# Substitutions in a minibinder against the Atg27 MRH domain

The target was the MRH domain of autophagy-related protein 27 from *Vanderwaltozyma polyspora*.

Target sequence: LKCANNRVLRKYHIDKHSAKKSVARDTPPSKTTEKWYVNPCEEHPADDIYDGCDKSDDICGIVMVDLPVFNKDPFVIKRIEATDMASFTATEESNALVLRYTGISWGQNMVAANIRYFCDKNSNEDEITSSIWANNDISIIIKGPSGCKK

Starting binder sequence: MSKKERIRKEAQELAEEIIRAGLDKSGIKREAKAFLRRKVSEYGIDLNVEQVADLIDSIVDQLDDKATKGQTAKFVRTLMAAVAPILVLALP

The two are predicted to dock like this:
């Protein structure tokens, strides 16, 4: 997205940041890794993205399973990618900047993504603090400078 | 019982049925892949089913043709315990 051209987003520091998170879980006999990348503004160049994500992605989510007991390499079981081709809205809630992407293809399904930014003036970086899948939606919470008004 | 718990339970039950029936590699492959396809259909799971079916075949090919009944049982239990999280994590 060109965030400077959006009436809501241009009021925020969102055009200067991206957010990444990788979470590993040990669920024997498998191991699971969930990776998220959020970079909604094209003014901020894609940087150090995960393998399997595209530099043009506003949102990239990957879930991988590893089966070391069978000497199998990790493989992707879920991938969600949102670009400026998705339907997009930005709104302000009382304490959050909210981005909603709809019409995201995921296999034969259409999913939506909700990204909530909360301001944290004490941080120089955005941090993904939550990622929850429910009812064909992914809800992501980010705390950091992006949620702060200019 | 949650979908996750049901998938795990049914995977374990199928493992014990395969062991009790004394199925060979071909039978193990058939039954594990049939379970995969049933759960994908039952729960509307968005998964590359053929990729996982090929993975199951590749894993079962690792079972030594000279494996003992005990070794085969452990292998089948481990296989089905691995299939369950693939399905669970792919739930919508």
């Amino acid at each position: 997205l060109k965030c400077a051209n959006n009436r809501v987003l241009r009021k925020y520091h969102i055009d200067k940041h991206s957010a990444k998170k990788s979470v590993a879980r040990d669920t024997p006999p498998s191991k699971t890794t969930e990776k998220w990348y959020v970079n909604p503004c094209e003014e901020h160049p894609a940087d150090d993205i995960y393998d399997g994500c595209d530099k043009s992605d506003d949102i990239c989510g990957i879930v991988m399973v590893d089966l070391p007991v069978f000497n199998k390499d990790p493989f992707v079981i879920k991938r969600i990618e949102a670009t400026d081709m998705a339907s997009f809205t930005a709104t302000e809630e009382s304490n959050a900047l909210v981005l909603r992407y709809t019409g995201i293809s995921w296999g034969q399904n259409m999913v939506a993504a909700n990204i909530r930014y909360f301001c944290d003036k004490n941080s120089n970086e955005d941090e993904i603090t939550s990622s929850i899948w429910a009812n064909n939606d992914i809800s992501i919470i980010i705390k950091g400078p992006s949620g702060c008004k200019k | 019982m949650s979908k996750k718990e049901r998938i795990r339970k049914e995977a374990q039950e199928l493992a014990e049925e395969i062991i009790r029936a004394g199925l060979d590699k071909s039978g193990i492959k058939r039954e594990a892949k049939a379970f995969l396809r049933r759960k994908v259909s039952e729960y509307g799971i968005d998964l590359n089913v053929e990729q996982v079916a090929d993975l199951i075949d590749s894993i079962v090919d690792q079972l030594d043709d000279k494996a003992t009944k005990g070794q085969t049982a452990k292998f089948v239990r481990t296989l089905m315990a691995a299939v369950a999280p693939i399905l669970v994590l792919a739930l919508p």

Nothing was measured in the laboratory; all structures and effects on binding are a model's predictions.

## 1. L55->Y, I59->F

The helix 3 substitutions L55->Y and I59->F weakened predicted binding relative to the starting binder, which remained the reference. Y55 hydrogen-bonded to the backbone of target D73, and F59 exchanged target K72 for V69. However, binder S58 and Q62 lost their hydrogen bonds to target K72 and F70, suggesting that the larger rings displaced the helix.

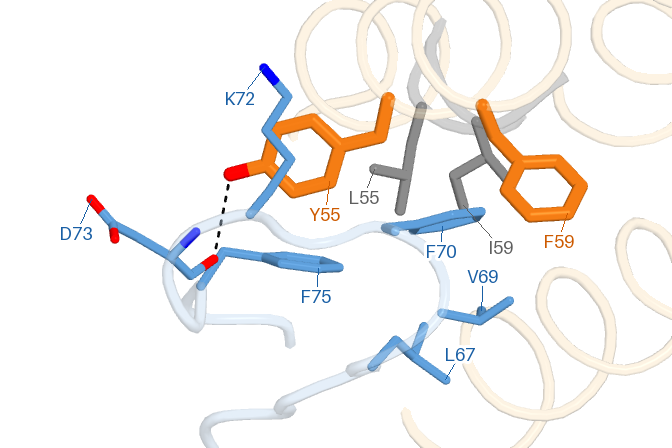
L55->Y and I59->F near target L67, V69, F70, K72, D73 and F75, with old side chains gray, new ones orange and target residues blue. The close-ups each come from a single predicted structure, whose polar contacts are dashed; the text counts only contacts that most of the models share.

## 2. N48->D, Q71->E, P85->T

Together, N48->D, Q71->E and P85->T were predicted to stabilize the complex, and this mutant became the reference. Binder positions 48 and 71 made no persistent contact, while T85, like the proline, only grazed target T27 to S30. The contacts did not explain the gain, although removing a proline may have favored helix 4.

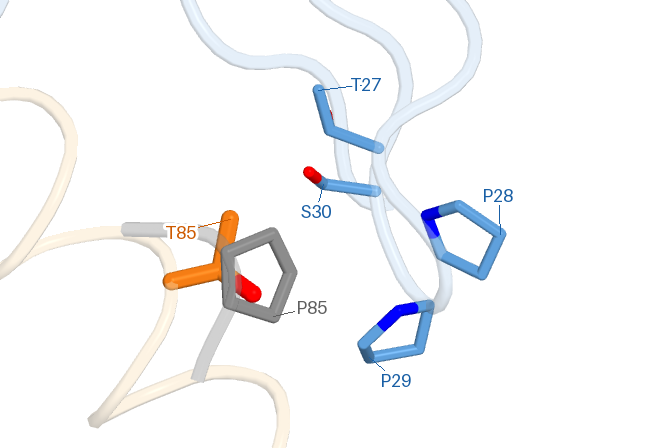
P85->T beside target T27, P28, P29 and S30.

## 3. D46->M, L91->F

The loop substitutions D46->M and L91->F left predicted binding about the same and were not kept. M46 lay against target W106 and G107 but lost the aspartate's hydrogen bond to G107. F91 retained the bond to target K78, which runs through the binder's backbone.

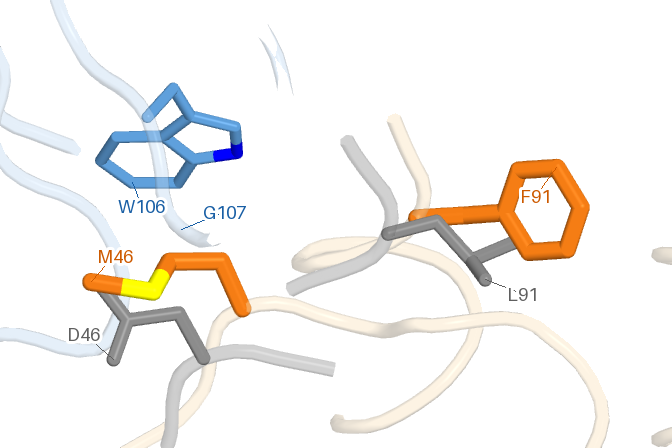
D46->M and L91->F, with target W106 and G107.

## 4. D24->N, E42->K, V88->I

Combining D24->N, E42->K and V88->I had no clear effect on predicted stability, so the reference stood. None of these positions consistently touched the target before or after, and new contacts at binder G44 and P92 brought no net benefit.

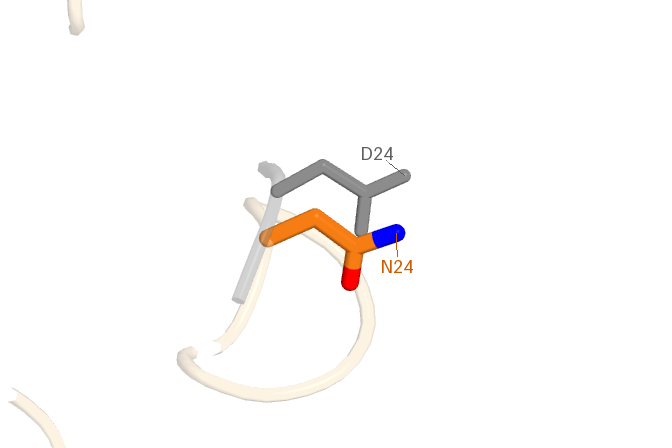
D24->N, with no target residue near enough to draw.

## 5. L47->W, I59->F, L91->Q

With L47->W, I59->F and L91->Q, predicted binding was much weaker, and the mutant was discarded. Binder L47 had rested against target I77, which the bulkier tryptophan only brushed. Q91 kept the backbone bond to target K78. Binder D46, S58 and Q62 lost their hydrogen bonds, as in mutant 1, making the shared F59 a plausible but unproven cause.

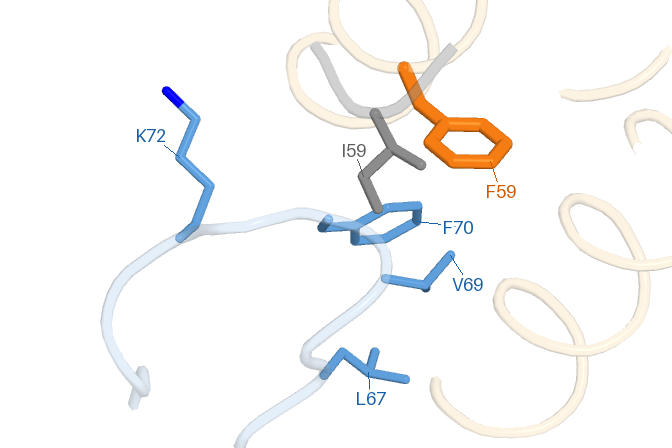
I59->F near target L67, V69, F70 and K72.

## 6. Q62->E, F75->L

Predicted binding was essentially unchanged by Q62->E and F75->L in the binder, and neither was retained. E62 traded a hydrogen bond to the backbone of target F70 for a salt bridge with target K72, while the smaller L75 no longer reached F70. Gains and losses may have cancelled.

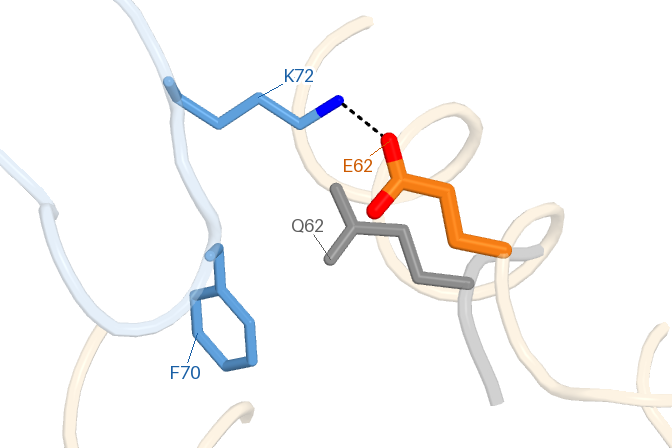
Q62->E beside target F70 and K72.

## 7. D46->N, T85->I

The pair D46->N and T85->I strengthened predicted binding and was carried forward. The uncharged N46 shifted its packing and hydrogen bond from target G107 to W106. I85 still only skimmed target T27 to S30, and binder I86 replaced L89 against target I77. Neither substitution was tested alone, so the gain could not be assigned.

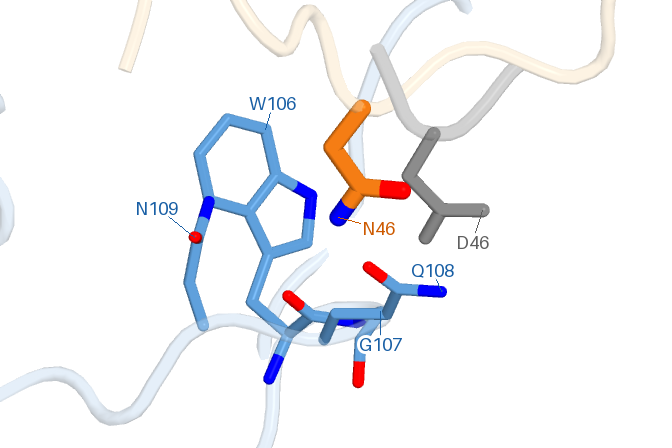
D46->N near target W106, G107, Q108 and N109.

## 8. A32->S, S58->E

A32->S with S58->E was predicted neither to stabilize nor to destabilize the complex appreciably, leaving the reference in place. Binder position 32 made no lasting contact. E58 replaced the serine's hydrogen bond to target K72 with a salt bridge, so either polar partner appeared adequate for this lysine.

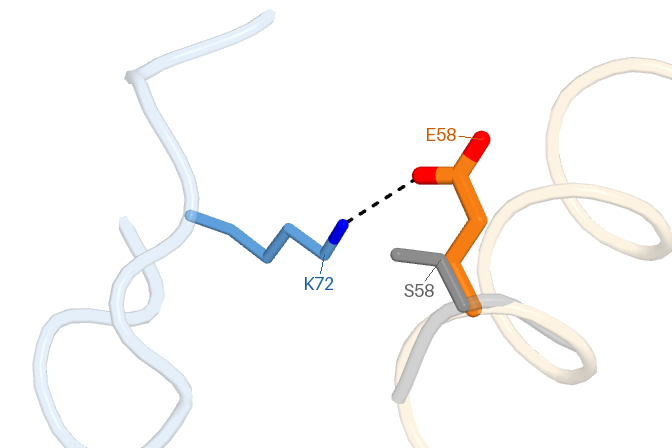
S58->E beside target K72.

## 9. E5->Q, G44->K

Introducing E5->Q and G44->K gave stronger predicted binding and a new reference. Position 5, in helix 1, did not engage the target, whereas K44 formed a new hydrogen bond to target N109 through its backbone. Replacing a flexible glycine may have steadied the binder loop, although that bond had appeared without benefit in mutants 4 and 6.

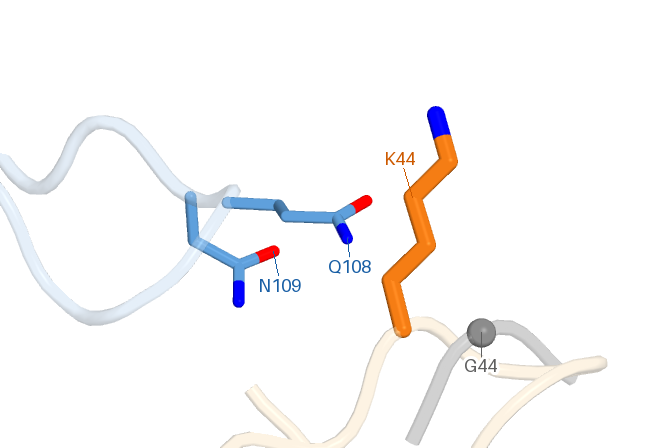
G44->K near target Q108 and N109.

## 10. T78->W, I85->N

In helix 4, T78->W and I85->N were predicted to destabilize the complex greatly and were dropped. W78 exchanged target V69 for L67, and N85 gained hydrogen bonds to target T27 and S30. Meanwhile, binder Q62 lost its bond to target F70, and binder I59 and A81 parted from target K72 and P29, respectively. The large indole may have wedged these surfaces apart.

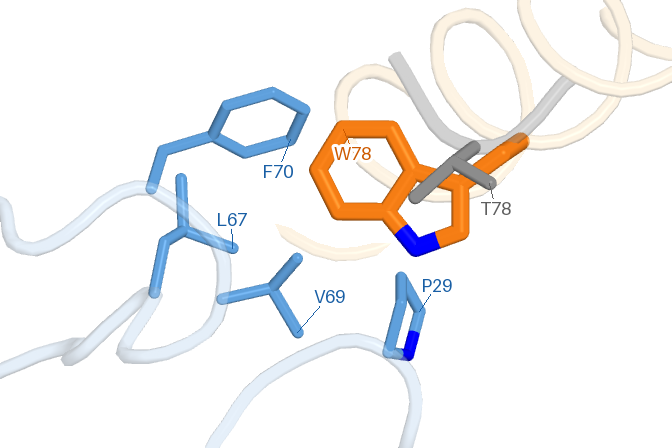
T78->W among target P29, L67, V69 and F70.

## 11. Q62->L, I86->F

The mutant carrying Q62->L and I86->F had weaker predicted binding and was set aside. L62 touched target F70, but its side chain could not hydrogen-bond. F86 extended from target F75 to V65, L67 and I77, possibly crowding out binder L47, which lost contact with I77. The backbone bond between binder P92 and target N135 also disappeared.

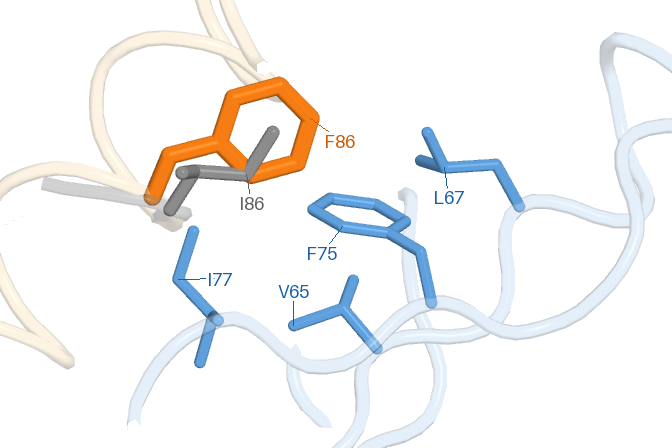
I86->F among target V65, L67, F75 and I77.

## 12. N46->E, A81->K, I85->T

N46->E, A81->K and I85->T were jointly predicted to destabilize the complex, so the reference was retained. E46 still met target W106 and G107, K81 still met target P29, and T85 stayed peripheral. Apart from the lost bond between binder P92 and target N135, the contacts offered little explanation.

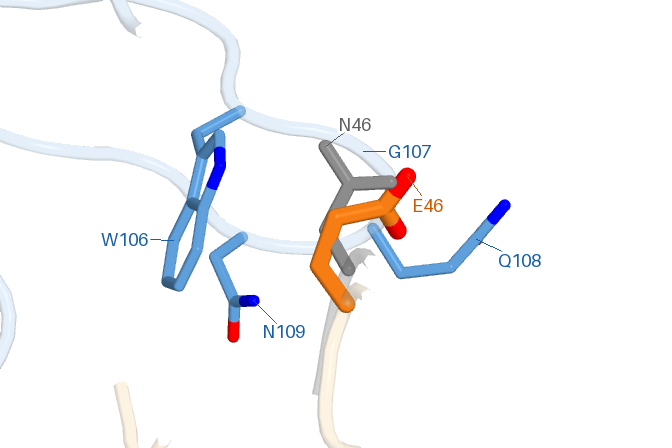
N46->E near target W106, G107, Q108 and N109.

## 13. N46->I, Q62->W

Substituting N46->I and Q62->W weakened predicted binding, and neither was kept. I46 additionally reached target N109, while W62 lay against target F70 and N71 without the glutamine's hydrogen bond. Binder L47 left target I77, and binder P92 lost its bond to target N135. The added nonpolar surface apparently failed to offset these losses.

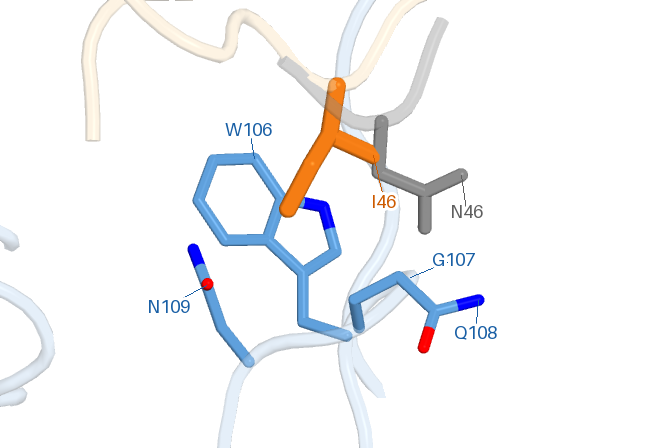
N46->I beside target W106, G107, Q108 and N109.

## 14. N46->I, L47->W, Q62->L

When N46->I, L47->W and Q62->L were combined, predicted binding was far weaker, and the reference stood. I46 and L62 behaved as before, and binder P92 again lost its bond to target N135. This time W47 both contacted target I77 and hydrogen-bonded to its backbone. Even so, this mutant shared both W47 and a large decline with mutant 5, suggesting that tryptophan fitted poorly.

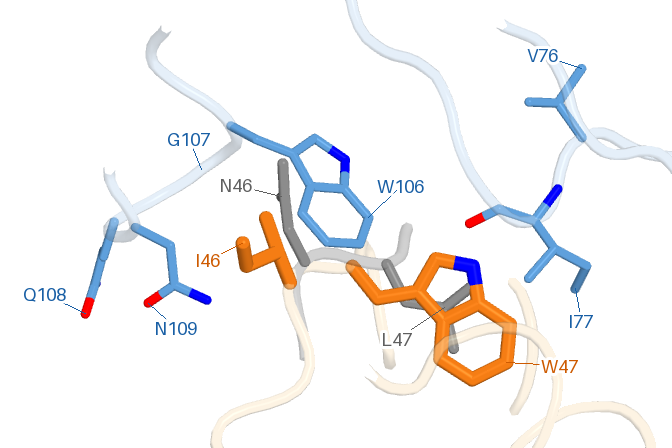
N46->I and L47->W, with target V76, I77 and W106 to N109.

## 15. K44->P, N46->D, L89->G

K44->P, N46->D and L89->G were predicted to destabilize the complex severely and were rejected. P44 preserved the backbone bond to target N109, and D46 added a hydrogen bond to target G107. G89, however, lost the leucine's packing against target T32 and I77 and its backbone bond to target K78. This was the likeliest cause, particularly as glycine also tends to loosen helices.

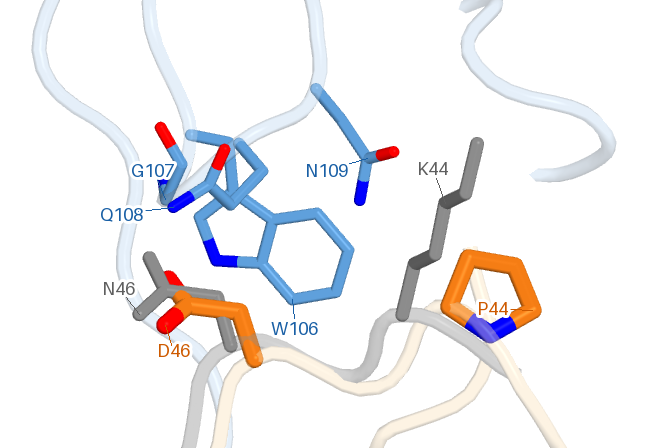
N46->D and K44->P near target W106 to N109.

## 16. A82->I, P92->L

After A82->I and P92->L, predicted binding was weaker, so neither was adopted. I82 reached beyond target L67 to P29 and F70. At the binder's C-terminus, L92 kept packing contacts but lost the proline's backbone hydrogen bonds to target W133, N135 and N136. The rigid proline may have held the terminus in position for them.

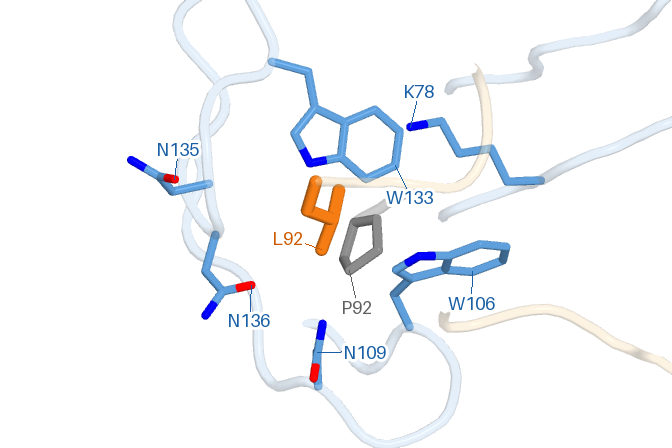
P92->L among target K78, W106, N109, W133, N135 and N136.

## 17. A21->K, N46->D, K69->P

The combination of A21->K, N46->D and K69->P was predicted to destabilize the complex and was not carried forward. Binder positions 21 and 69 made no persistent contact. D46 gained hydrogen bonds to target W106 and G107, but binder L47 lost target I77 and binder P92 its bond to target N135. Either the restored charge or a proline in helix 4 could have contributed.

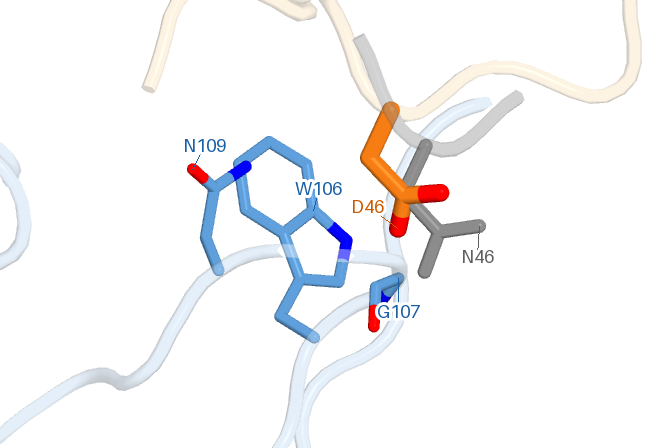
N46->D beside target W106, G107 and N109.

## Final design and interface preferences

Mutant 9 was the best design, with much stronger predicted binding than the start. It carried E5->Q, G44->K, D46->N, N48->D, Q71->E and P85->I, the last by way of threonine.

Final binder sequence: MSKKQRIRKEAQELAEEIIRAGLDKSGIKREAKAFLRRKVSEYKINLDVEQVADLIDSIVDQLDDKATKGETAKFVRTLMAAVAIILVLALP

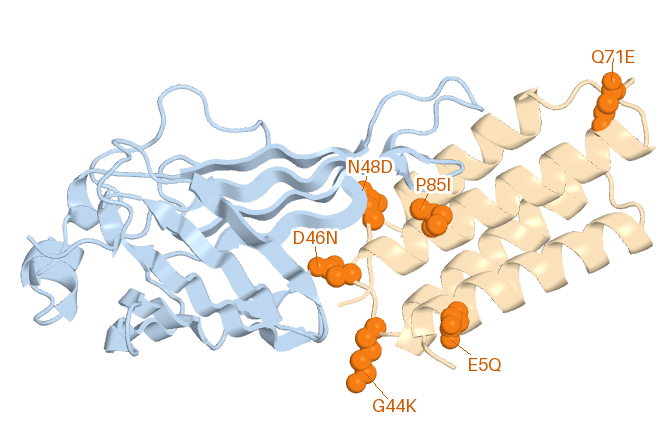
The final complex, with the target pale blue, the binder pale orange and side chains that differ from the start as orange spheres.

The predictions favored modestly sized, mostly aliphatic side chains against the target's hydrophobic surface. Binder L47 and L89 covered target I77, binder L55 and I86 covered target F75, and binder I59, T78, A81 and A82 met the patch formed by target P29, L67, V69 and F70.

Around this core, they favored polar side chains at binder positions 58 and 62, facing target K72 and the F70 backbone, with glutamate tolerated at either. They also favored a binder loop with K44 and N46 beside target W106 to N109, and a terminal P92 whose backbone bonded to target W133, N135 and N136.

The predictions disfavored mutants with aromatic residues at binder positions 47, 55, 59, 78 or 86, a hydrophobic residue at 62, glycine at 89 or leucine at 92. Because substitutions were always combined, these individual preferences remain inferences. Overall, preserving the existing packing and hydrogen bonds was favored over adding contacts through bulk.